The binder, a nanobody, covers a patch of the Xcc1710-like domain-containing protein from Pseudomonadota where a helix lies beside a β-strand and hydrophobic side chains mingle with glutamates.

Target sequence: MKIDLDTTPDDHYRIDAYQGGLISINGEHYTSSLIISPGKVIPDWPPSVFTDLASQHIEQIIQLKPEIIILGTGQQLYFPAPELIARIFEFEIGFEVMDTGAACRCYNLLASDKRNVAAGLIMIQP

Starting nanobody: QVQLVESGGGLVQAEGSLRLSCLVSGDRFNFLAMGWYRQAPGKQREFVARIILDVIPKYADSVRGRFTISKDNSKKTLYLQMGSLQPEDTAVYYCRLLGLFSYWGQGTQVTVSS

The two are predicted to dock like this:
């Protein structure tokens, strides 16, 4: 078997696995909410559950100057206040909201497509 | 694979009304936000109105009280009802969809004469 050279090298952060209470990124285990982008992982992102989410938490992601923001809302899909969504769009940033499992999968796809994506991942409760 | 087609523009007298439509074609209509922007000759494109998550719409101050944005999901159409039109409303009006990616229409001309 020959291994073709893929044009998508492993030079970015990828989510290996997720479950209640745990997200694994590049072999490291995280037990709190986090922000992930191709170039960095910010652990201990303050929202433990969706209802903790406030404007300063979204602003933290905006400051990474991503092309796209994905918000993972935990085990279930919840929509943030329209004002927070409007703020993101004022920066000409793409935005989508989904449960955290879907967000993990979506982040990996966009990052593998070499997109400048940042995901705020509220931890799935154990 | 999303296309936007604006229609309903034209020439209208001051104080008149027009209704713009934006037909969304393609494999999705579920966007977090939908809106209208406009560009007058020689000016930058500016925000007019938007709907986020089907809640109360937001308007530019210059059109508040005169314009109404709405949508019809079954027809995949976004609308802008424009009333009390003034010459300064003359512009090309663009439909915009916002979500993971952003899409623009080609625009429809609105000309308000005195």
């Amino acid at each position: 078997m020959k291994i073709d050279l893929d044009t998508t090298p492993d030079d970015h952060y990828r989510i290996d696995a997720y479950q209640g209470g745990l997200i694994s990124i590049n072999g490291e285990h995280y037990t709190s909410s986090l922000i992930i982008s191709p170039g960095k992982v910010i652990p201990d992102w303050p929202p433990s559950v969706f209802t903790d989410l406030a404007s300063q938490h979204i602003e933290q992601i905006i400051q990474l100057k991503p092309e796209i923001i994905i918000l993972g809302t935990g085990q279930q899909l919840y929509f943030p206040a329209p004002e927070l969504i409007a703020r993101i769009f004022e920066f000409e940033i793409g935005f989508e909201v989904m449960d955290t499992g879907a967000a993990c999968r979506c982040y990996n796809l966009l990052a593998s497509d070499k997109r400048n994506v940042a995901a705020g991942l509220i931890m799935i409760q154990p | 694979q999303v296309q936007l087609v604006e229609s309903g523009g034209g020439l209208v007298q001051a104080e008149g009304s027009l209704r713009l439509s934006c037909l969304v074609s393609g494999d999705r209509f579920n966007f977090l936000a939908m809106g209208w922007y406009r560009q007058a000759p020689g000016k930058q494109r500016e925000f007019v109105a938007r709907i986020i998550l089907d809640v109360i719409p937001k308007y530019a101050d210059s059109v508040r009280g005169r314009f109404t944005i709405s949508k019809d999901n079954s027809k995949k159409t976004l609308y802008l009802q424009m009333g009390s039109l003034q010459p300064e409303d003359t512009a090309v009006y663009y439909c915009r969809l916002l979500g993971l990616f952003s899409y623009w229409g080609q625009g429809t001309q609105v000309t308000v004469s005195s």

All structures and outcomes here are computational predictions, and none has been checked by experiment. Residues are numbered sequentially along each chain, not by an antibody scheme. Each variant is built on, and compared with, the parent sequence, meaning the best design so far.

## Variant 1: Gly99

In the binder's CDR3 loop, Gly99 forms a backbone-to-backbone hydrogen bond with target Phe95. What does p.Gly99Thr do?

Prediction: Predicted binding is much weaker, and no reliable pose emerges. Where two backbones approach so closely, there is probably little room for a branched side chain.

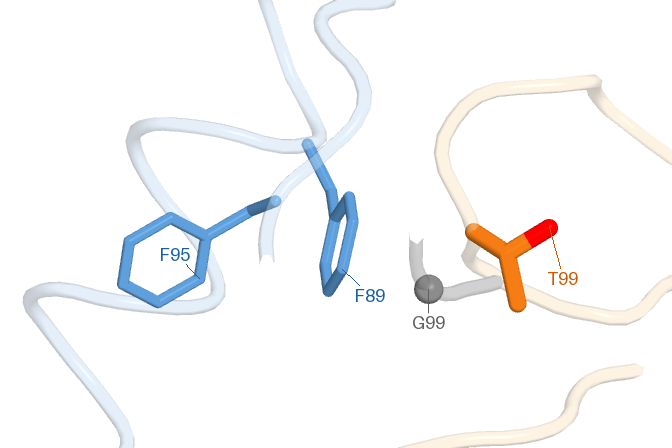
The p.Gly99Thr variant laid onto the parent pose near target Phe89 and Phe95, with the old residue gray, the new orange and the target's blue. In every panel, a dashed line is a polar contact in that particular model; some don't hold up in repeat predictions, and the text doesn't count them.

## Variant 2: Leu32 and Ile52

Binder Leu32 touches target Phe79, Phe89, Phe95 and Glu96, while binder Ile52 rests on target Pro82, Ile85 and Ala86. How do p.Leu32Tyr and p.Ile52Val fare together?

Prediction: The pair gives stronger predicted binding and is carried forward. Tyr32 trades target Phe79 for Ile85 and hydrogen-bonds to Glu96, while Val52 gives up target Pro82. Binder Tyr37 gains a hydrogen bond to target Glu92, and binder Arg50 gains a salt bridge there and contact with target Phe89. Tyrosine plausibly suits this mixed oily and polar surface, though neither mutation is isolated.

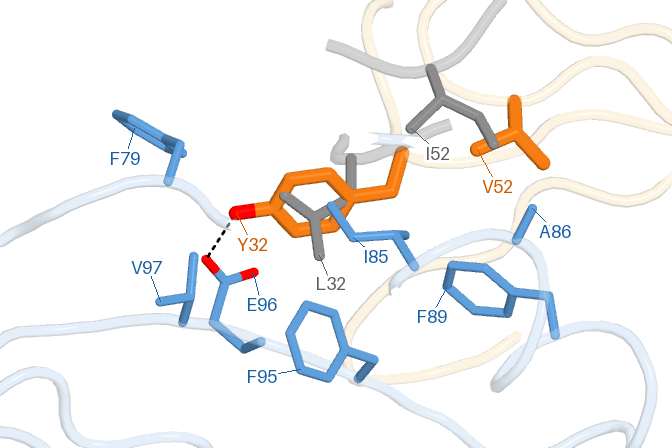
Mutations p.Leu32Tyr and p.Ile52Val beside target Ile85, Ala86, Phe89 and Glu96.

## Variant 3: Tyr32 and Ile56

Binder Tyr32 now lies against target Ile85, Phe89, Phe95 and Glu96, and binder Ile56 against target Pro82 and Glu83. What follows from p.Tyr32His with p.Ile56Tyr?

Prediction: Binding is predicted to be weaker. His32 keeps the hydrogen bond and reaches target Phe79 but loses Ile85 and Phe95; Tyr56 adds target Ala86. The smaller, more polar histidine may cover the hydrophobic patch less well, although Tyr56 could also be responsible.

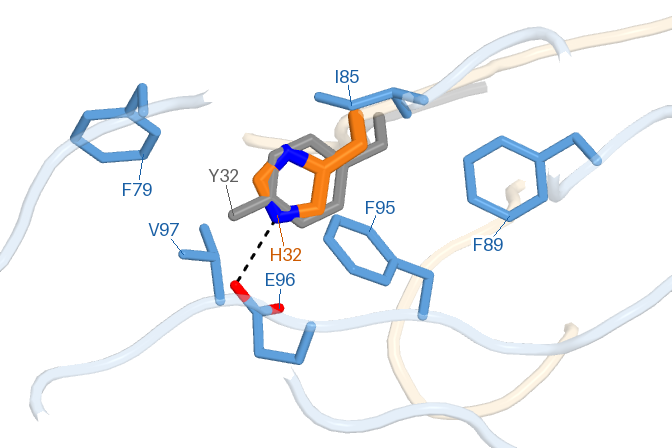
Mutation p.Tyr32His among target Phe79, Ile85, Phe95 and Glu96.

## Variant 4: Ile56

Binder Ile56, in CDR2, meets Pro82 and Glu83 on the target helix. Does p.Ile56Leu make a difference?

Prediction: Predicted binding is about the same, so the parent sequence stays. Leucine touches the same residues, and binder Val52 regains target Pro82. The two isomers appear interchangeable in this background.

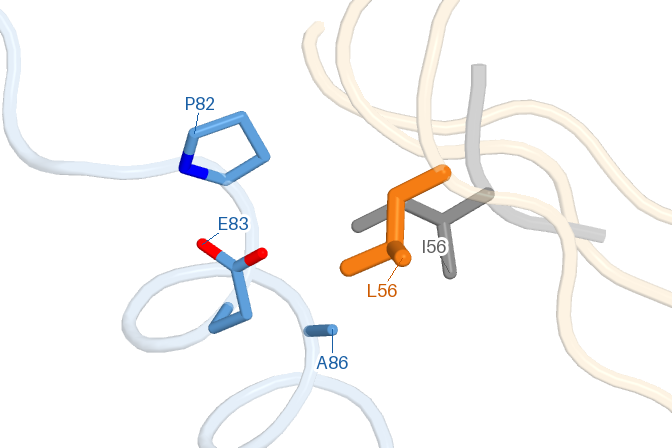
Mutation p.Ile56Leu beside target Pro82, Glu83 and Ala86.

## Variant 5: Tyr32 and Phe101

Binder Tyr32 covers the hydrophobic patch and bonds to target Glu96, while binder Phe101 contacts target Ile68 and Arg115. What happens with p.Tyr32Ile and p.Phe101Tyr?

Prediction: The result is much weaker predicted binding, without a dependable pose. Isoleucine offers neither a ring nor a hydroxyl, which is a plausible cause, but the change at 101 may contribute.

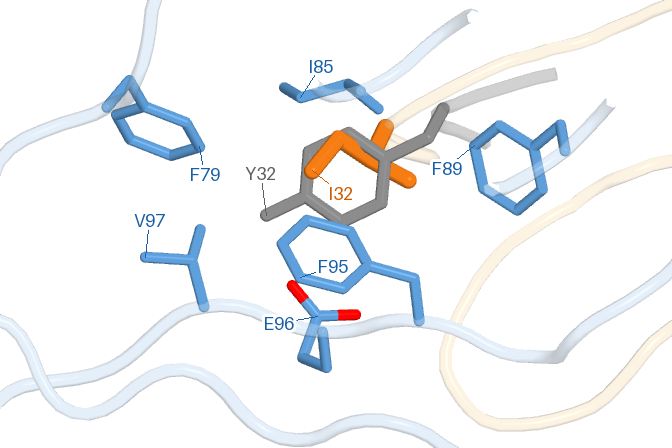
Mutation p.Tyr32Ile with target Ile85, Phe89, Phe95 and Glu96.

## Variant 6: Leu100

Binder Leu100 pairs its backbone with that of target Phe95 and leans on target Glu96. What is the effect of p.Leu100Gly?

Prediction: Modelled binding becomes weaker. Gly100 keeps the backbone pairing and adds a backbone hydrogen bond to target Glu96, and binder Tyr32 gains one to the backbone of target Val97. These bonds apparently cannot make up for lost side-chain packing and a more flexible loop.

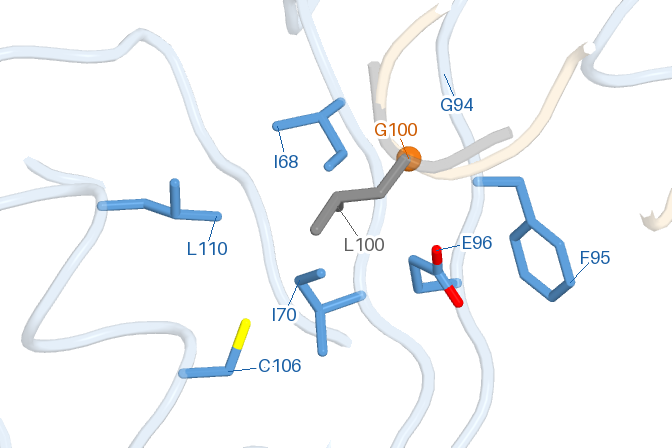
Mutation p.Leu100Gly near target Ile68, Ile70, Phe95 and Glu96.

## Variant 7: Tyr32 and Gly99

Binder Tyr32 and Gly99 hydrogen-bond to the same target strand, at Glu96 and Phe95 respectively. How does p.Tyr32Ile with p.Gly99Asn compare?

Prediction: Far weaker binding is predicted, and the nanobody cannot be placed with confidence. Losing the tyrosine and crowding the backbone pairing could each loosen the hold on this strand.

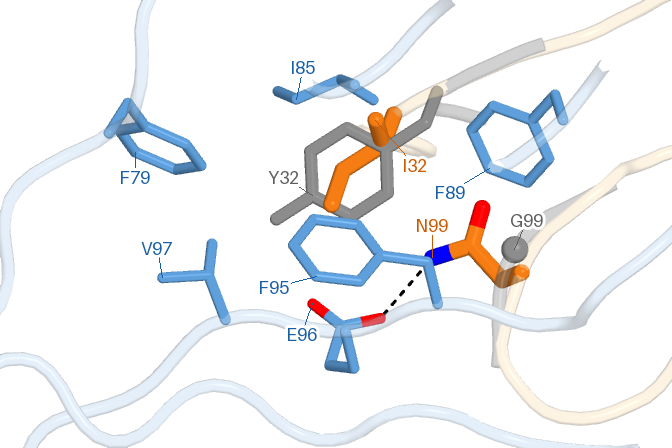
Mutations p.Tyr32Ile and p.Gly99Asn near target Phe89, Phe95 and Glu96.

## Variant 8: Tyr32 and Arg96

Binder Tyr32 bonds to target Glu96, and binder Arg96, in CDR3, forms a salt bridge with target Glu92. What do p.Tyr32Phe and p.Arg96Leu bring?

Prediction: They make predicted binding much weaker and leave the pose uncertain. Each removes a polar partner of a target glutamate, a likely cost that cannot be divided between them here.

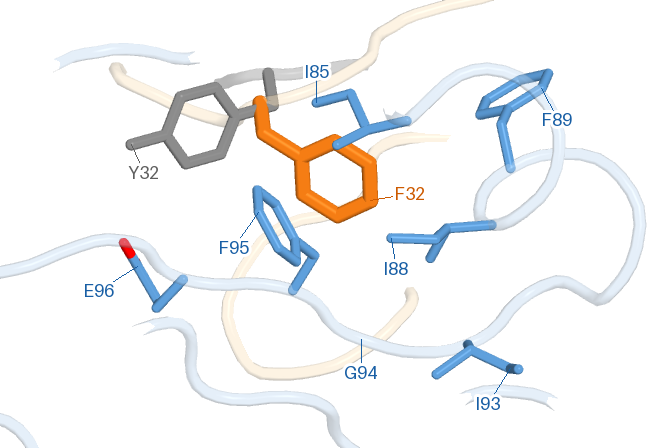
Mutation p.Tyr32Phe beside target Ile85, Phe89, Phe95 and Glu96.

## Variant 9: Leu53

Binder Leu53, in CDR2, sits against target Pro82. How does p.Leu53Ile fare?

Prediction: Computed binding is essentially unchanged, and leucine stays. Ile53 keeps target Pro82 and adds Ile85, but moving the branch point probably buries a similar amount of hydrophobic surface.

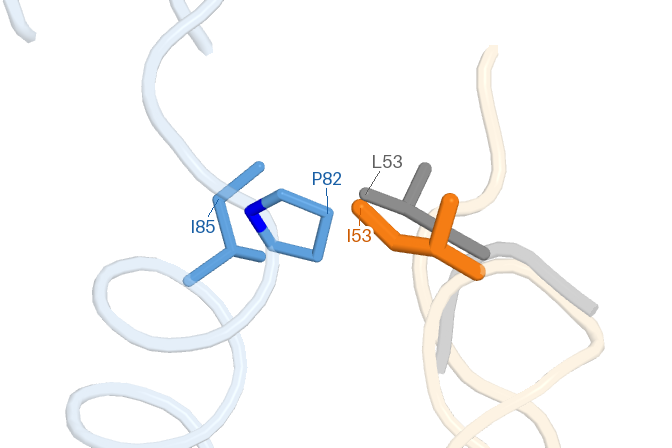
Mutation p.Leu53Ile beside target Pro82 and Ile85.

## Variant 10: Arg50 and Phe101

Binder Arg50 lies on target Phe89 and pairs its charge with Glu92; binder Phe101 touches target Ile68 and Arg115. What comes of p.Arg50Lys with p.Phe101Ile?

Prediction: Predicted binding is far weaker, with no trustworthy pose. Lysine keeps the charge but lacks arginine's flat guanidinium group, and isoleucine lacks phenylalanine's ring. Either change of shape might matter, but there are no contacts to settle it.

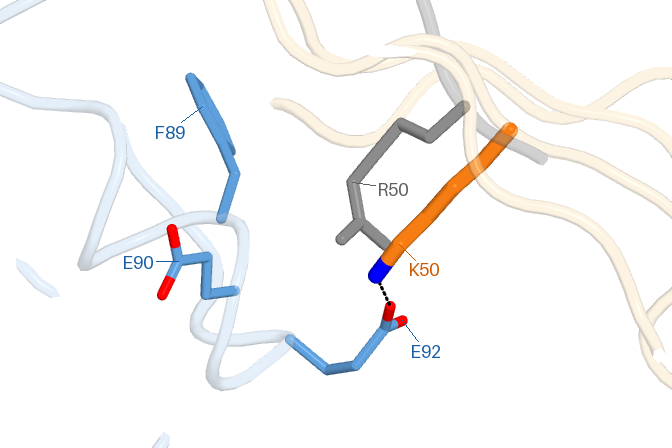
Mutation p.Arg50Lys near target Phe89, Glu90 and Glu92.

## Variant 11: Gly99 and Phe101

Within the binder's CDR3, Gly99 bonds to the backbone of target Phe95, and Phe101 meets target Ile68 and Arg115. What if p.Gly99Ile accompanies p.Phe101Asn?

Prediction: Much weaker binding is expected, and no convincing complex forms. As in variant 1, a branched side chain at 99 probably obstructs the backbone pairing; the share due to Asn101 is unknown.

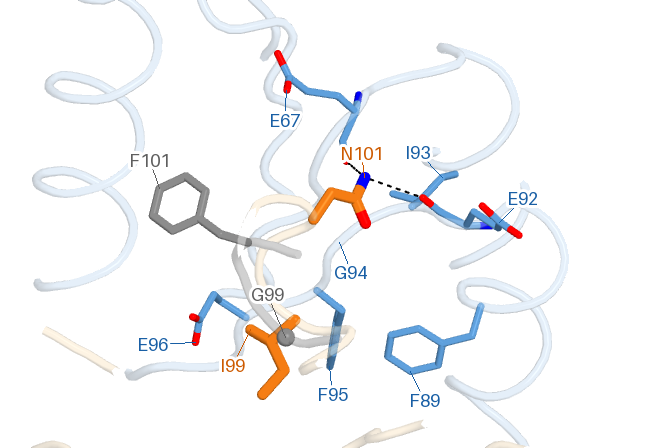
Mutations p.Gly99Ile and p.Phe101Asn near target Glu67, Phe89, Gly94 and Phe95.

## Variant 12: Asn30 and Leu98

Binder Asn30, in CDR1, has no lasting contact with the target, whereas binder Leu98, in CDR3, touches target Phe89. What do p.Asn30Gly and p.Leu98Gln do?

Prediction: Predicted binding is stronger, and this variant becomes the parent sequence. Gly30 only grazes target Glu96, and Gln98 still rests on target Phe89. These contacts do not explain the gain.

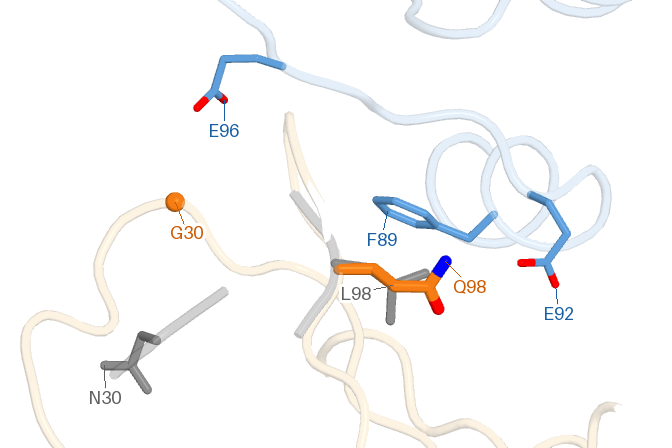
Mutations p.Leu98Gln and p.Asn30Gly with target Phe89, Glu92 and Glu96.

## Variant 13: Arg96 and Gly99

Binder Arg96 supplies a salt bridge to target Glu92, and binder Gly99 a backbone bond to target Phe95. What results from p.Arg96Met with p.Gly99Pro?

Prediction: Modelled binding is much weaker, and the pose is unresolved. Methionine has no charge, while proline lacks a backbone NH and restricts the loop's shape, so either could disrupt an anchor.

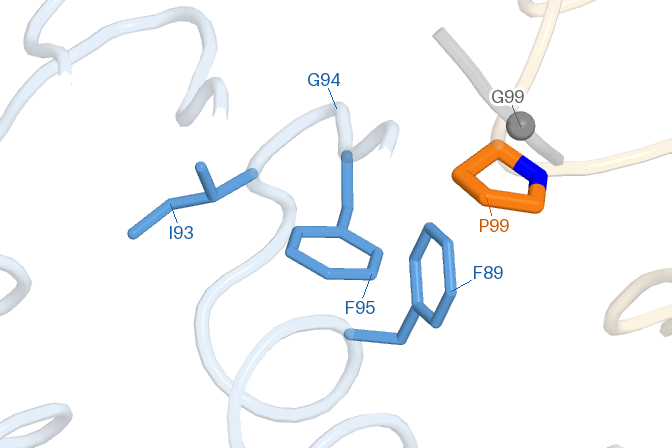
Mutation p.Gly99Pro, with the variant laid onto the parent pose, near target Phe89, Gly94 and Phe95.

## Variant 14: Ile56

In the current parent sequence, binder Ile56 makes no consistent target contact. What does p.Ile56Leu do in this setting?

Prediction: Here predicted binding is stronger, and the mutation is kept. Leu56 reaches target Pro82 and Glu83, and binder Tyr32, Val52 and Leu53 gain target Val97, Pro82 and Ile85 respectively. Salt bridges from binder Arg50 to target Glu92 and binder Lys58 to target Glu90 disappear. Leucine now restores missing packing, which may be why it helps here but not in variant 4.

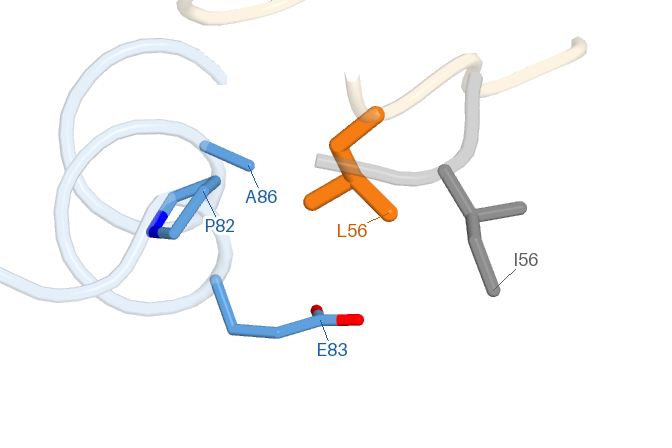
Mutation p.Ile56Leu, with the old binder laid onto the new pose, beside target Pro82, Glu83 and Ala86.

## Variant 15: Tyr32 and Leu53

Binder Tyr32 spans the patch from target Phe79 to Val97 and bonds to Glu96; binder Leu53 touches target Pro82 and Ile85. How do p.Tyr32Phe and p.Leu53Arg fare?

Prediction: Binding is predicted to be far weaker. Phe32 keeps the ring's contacts but loses the hydrogen bond, and Arg53 retains only target Ile85. Binder Lys58 leaves target Ala86 and regains its salt bridge with Glu90. The missing hydroxyl and a charge set against hydrophobic surface are both plausible costs.

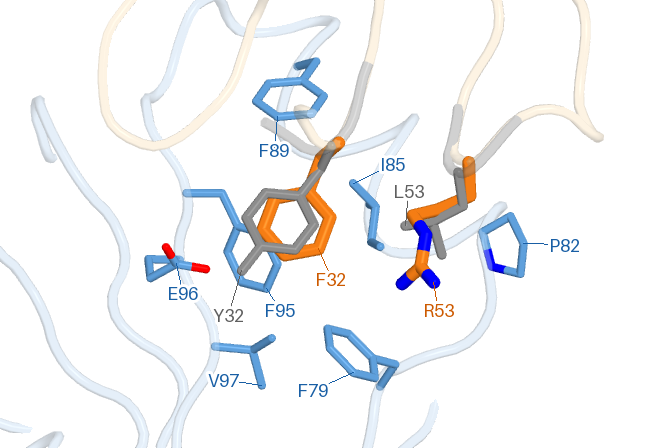
Mutations p.Tyr32Phe and p.Leu53Arg near target Phe79, Pro82, Ile85 and Glu96.

## Variant 16: Arg50 and Phe101

Binder Arg50 now contacts only target Phe89, and binder Phe101 just brushes target Ile68 and Arg115. What is the effect of p.Arg50Met with p.Phe101Ile?

Prediction: Predicted binding holds roughly steady, and neither mutation is kept. Met50 still covers target Phe89, Ile101 has no persistent contact, and binder Tyr37 loses its hydrogen bond to target Glu92. Both replaced residues engage the target less than they did before variant 10, which may explain the tolerance.

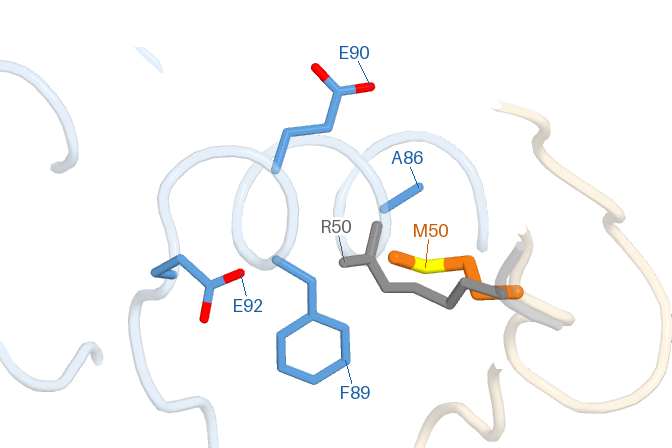
Mutation p.Arg50Met beside target Ala86, Phe89, Glu90 and Glu92.

## Variant 17: Met34 and Leu53

Binder Met34, in CDR1, has no regular target contact, while binder Leu53 lies on target Pro82 and Ile85. What follows from p.Met34Ile with p.Leu53Met?

Prediction: Stronger predicted binding carries both mutations forward. Met53 keeps those contacts and extends to target Phe79, and binder Tyr37 settles against target Glu92. The longer, flexible methionine may fit the hydrophobic surface better, though Ile34, still without steady contact, could act indirectly.

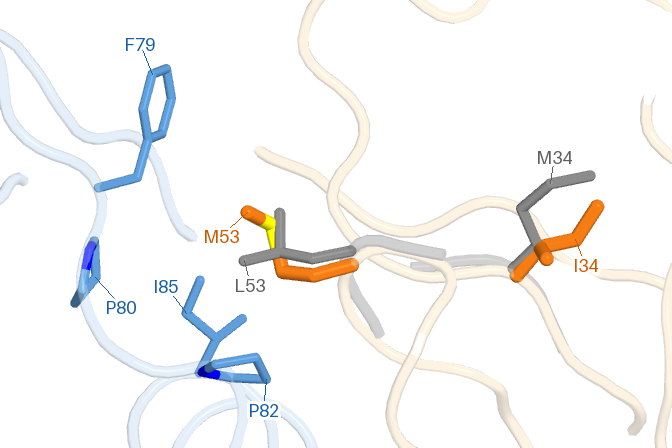
Mutations p.Leu53Met and p.Met34Ile with target Phe79, Pro80, Pro82 and Ile85.

## What this target wants

Variant 17 is the best design overall, with far stronger predicted binding than the starting nanobody. It carries p.Asn30Gly, p.Leu32Tyr, p.Met34Ile, p.Ile52Val, p.Leu53Met, p.Ile56Leu and p.Leu98Gln.

Final sequence: QVQLVESGGGLVQAEGSLRLSCLVSGDRFGFYAIGWYRQAPGKQREFVARIVMDVLPKYADSVRGRFTISKDNSKKTLYLQMGSLQPEDTAVYYCRLQGLFSYWGQGTQVTVSS

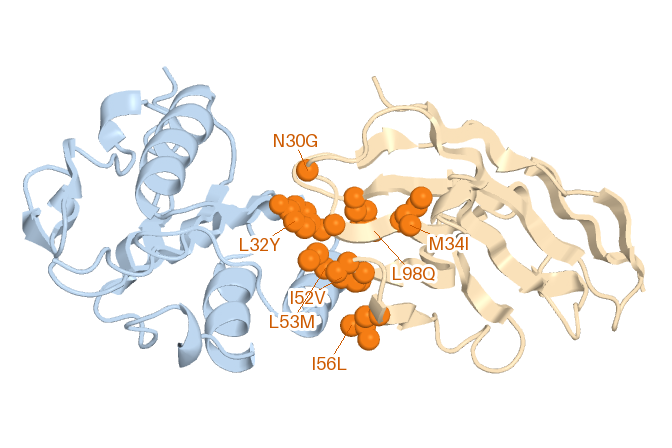
The whole final complex, with the target pale blue, the binder pale orange and side chains that differ from the start as orange spheres.

Along the target strand, the predictions favor backbone pairing with Phe95, using glycine at binder position 99 and a packing side chain such as leucine at 100. Single mutations support both choices. At binder position 32 they favor tyrosine, whose ring covers the hydrophobic patch while its hydroxyl reaches target Glu96, although every change there comes with a second mutation.

On and around the target helix, they favor hydrophobic side chains, with binder Val52, Met53, Val55 and Leu56 gathered around target Pro82 and its neighbors. Binder Ala33, Arg50 and Gln98 cover target Phe89, while binder Tyr37 and Arg96 give target Glu92 polar partners.

The predictions argue against adding a side chain at binder position 99 or removing the one at 100. Less directly, they disfavor losing the ring or hydroxyl at 32, removing the charge at 96 and introducing one at 53. Overall, they favor preserving close packing over simply adding hydrogen bonds or salt bridges.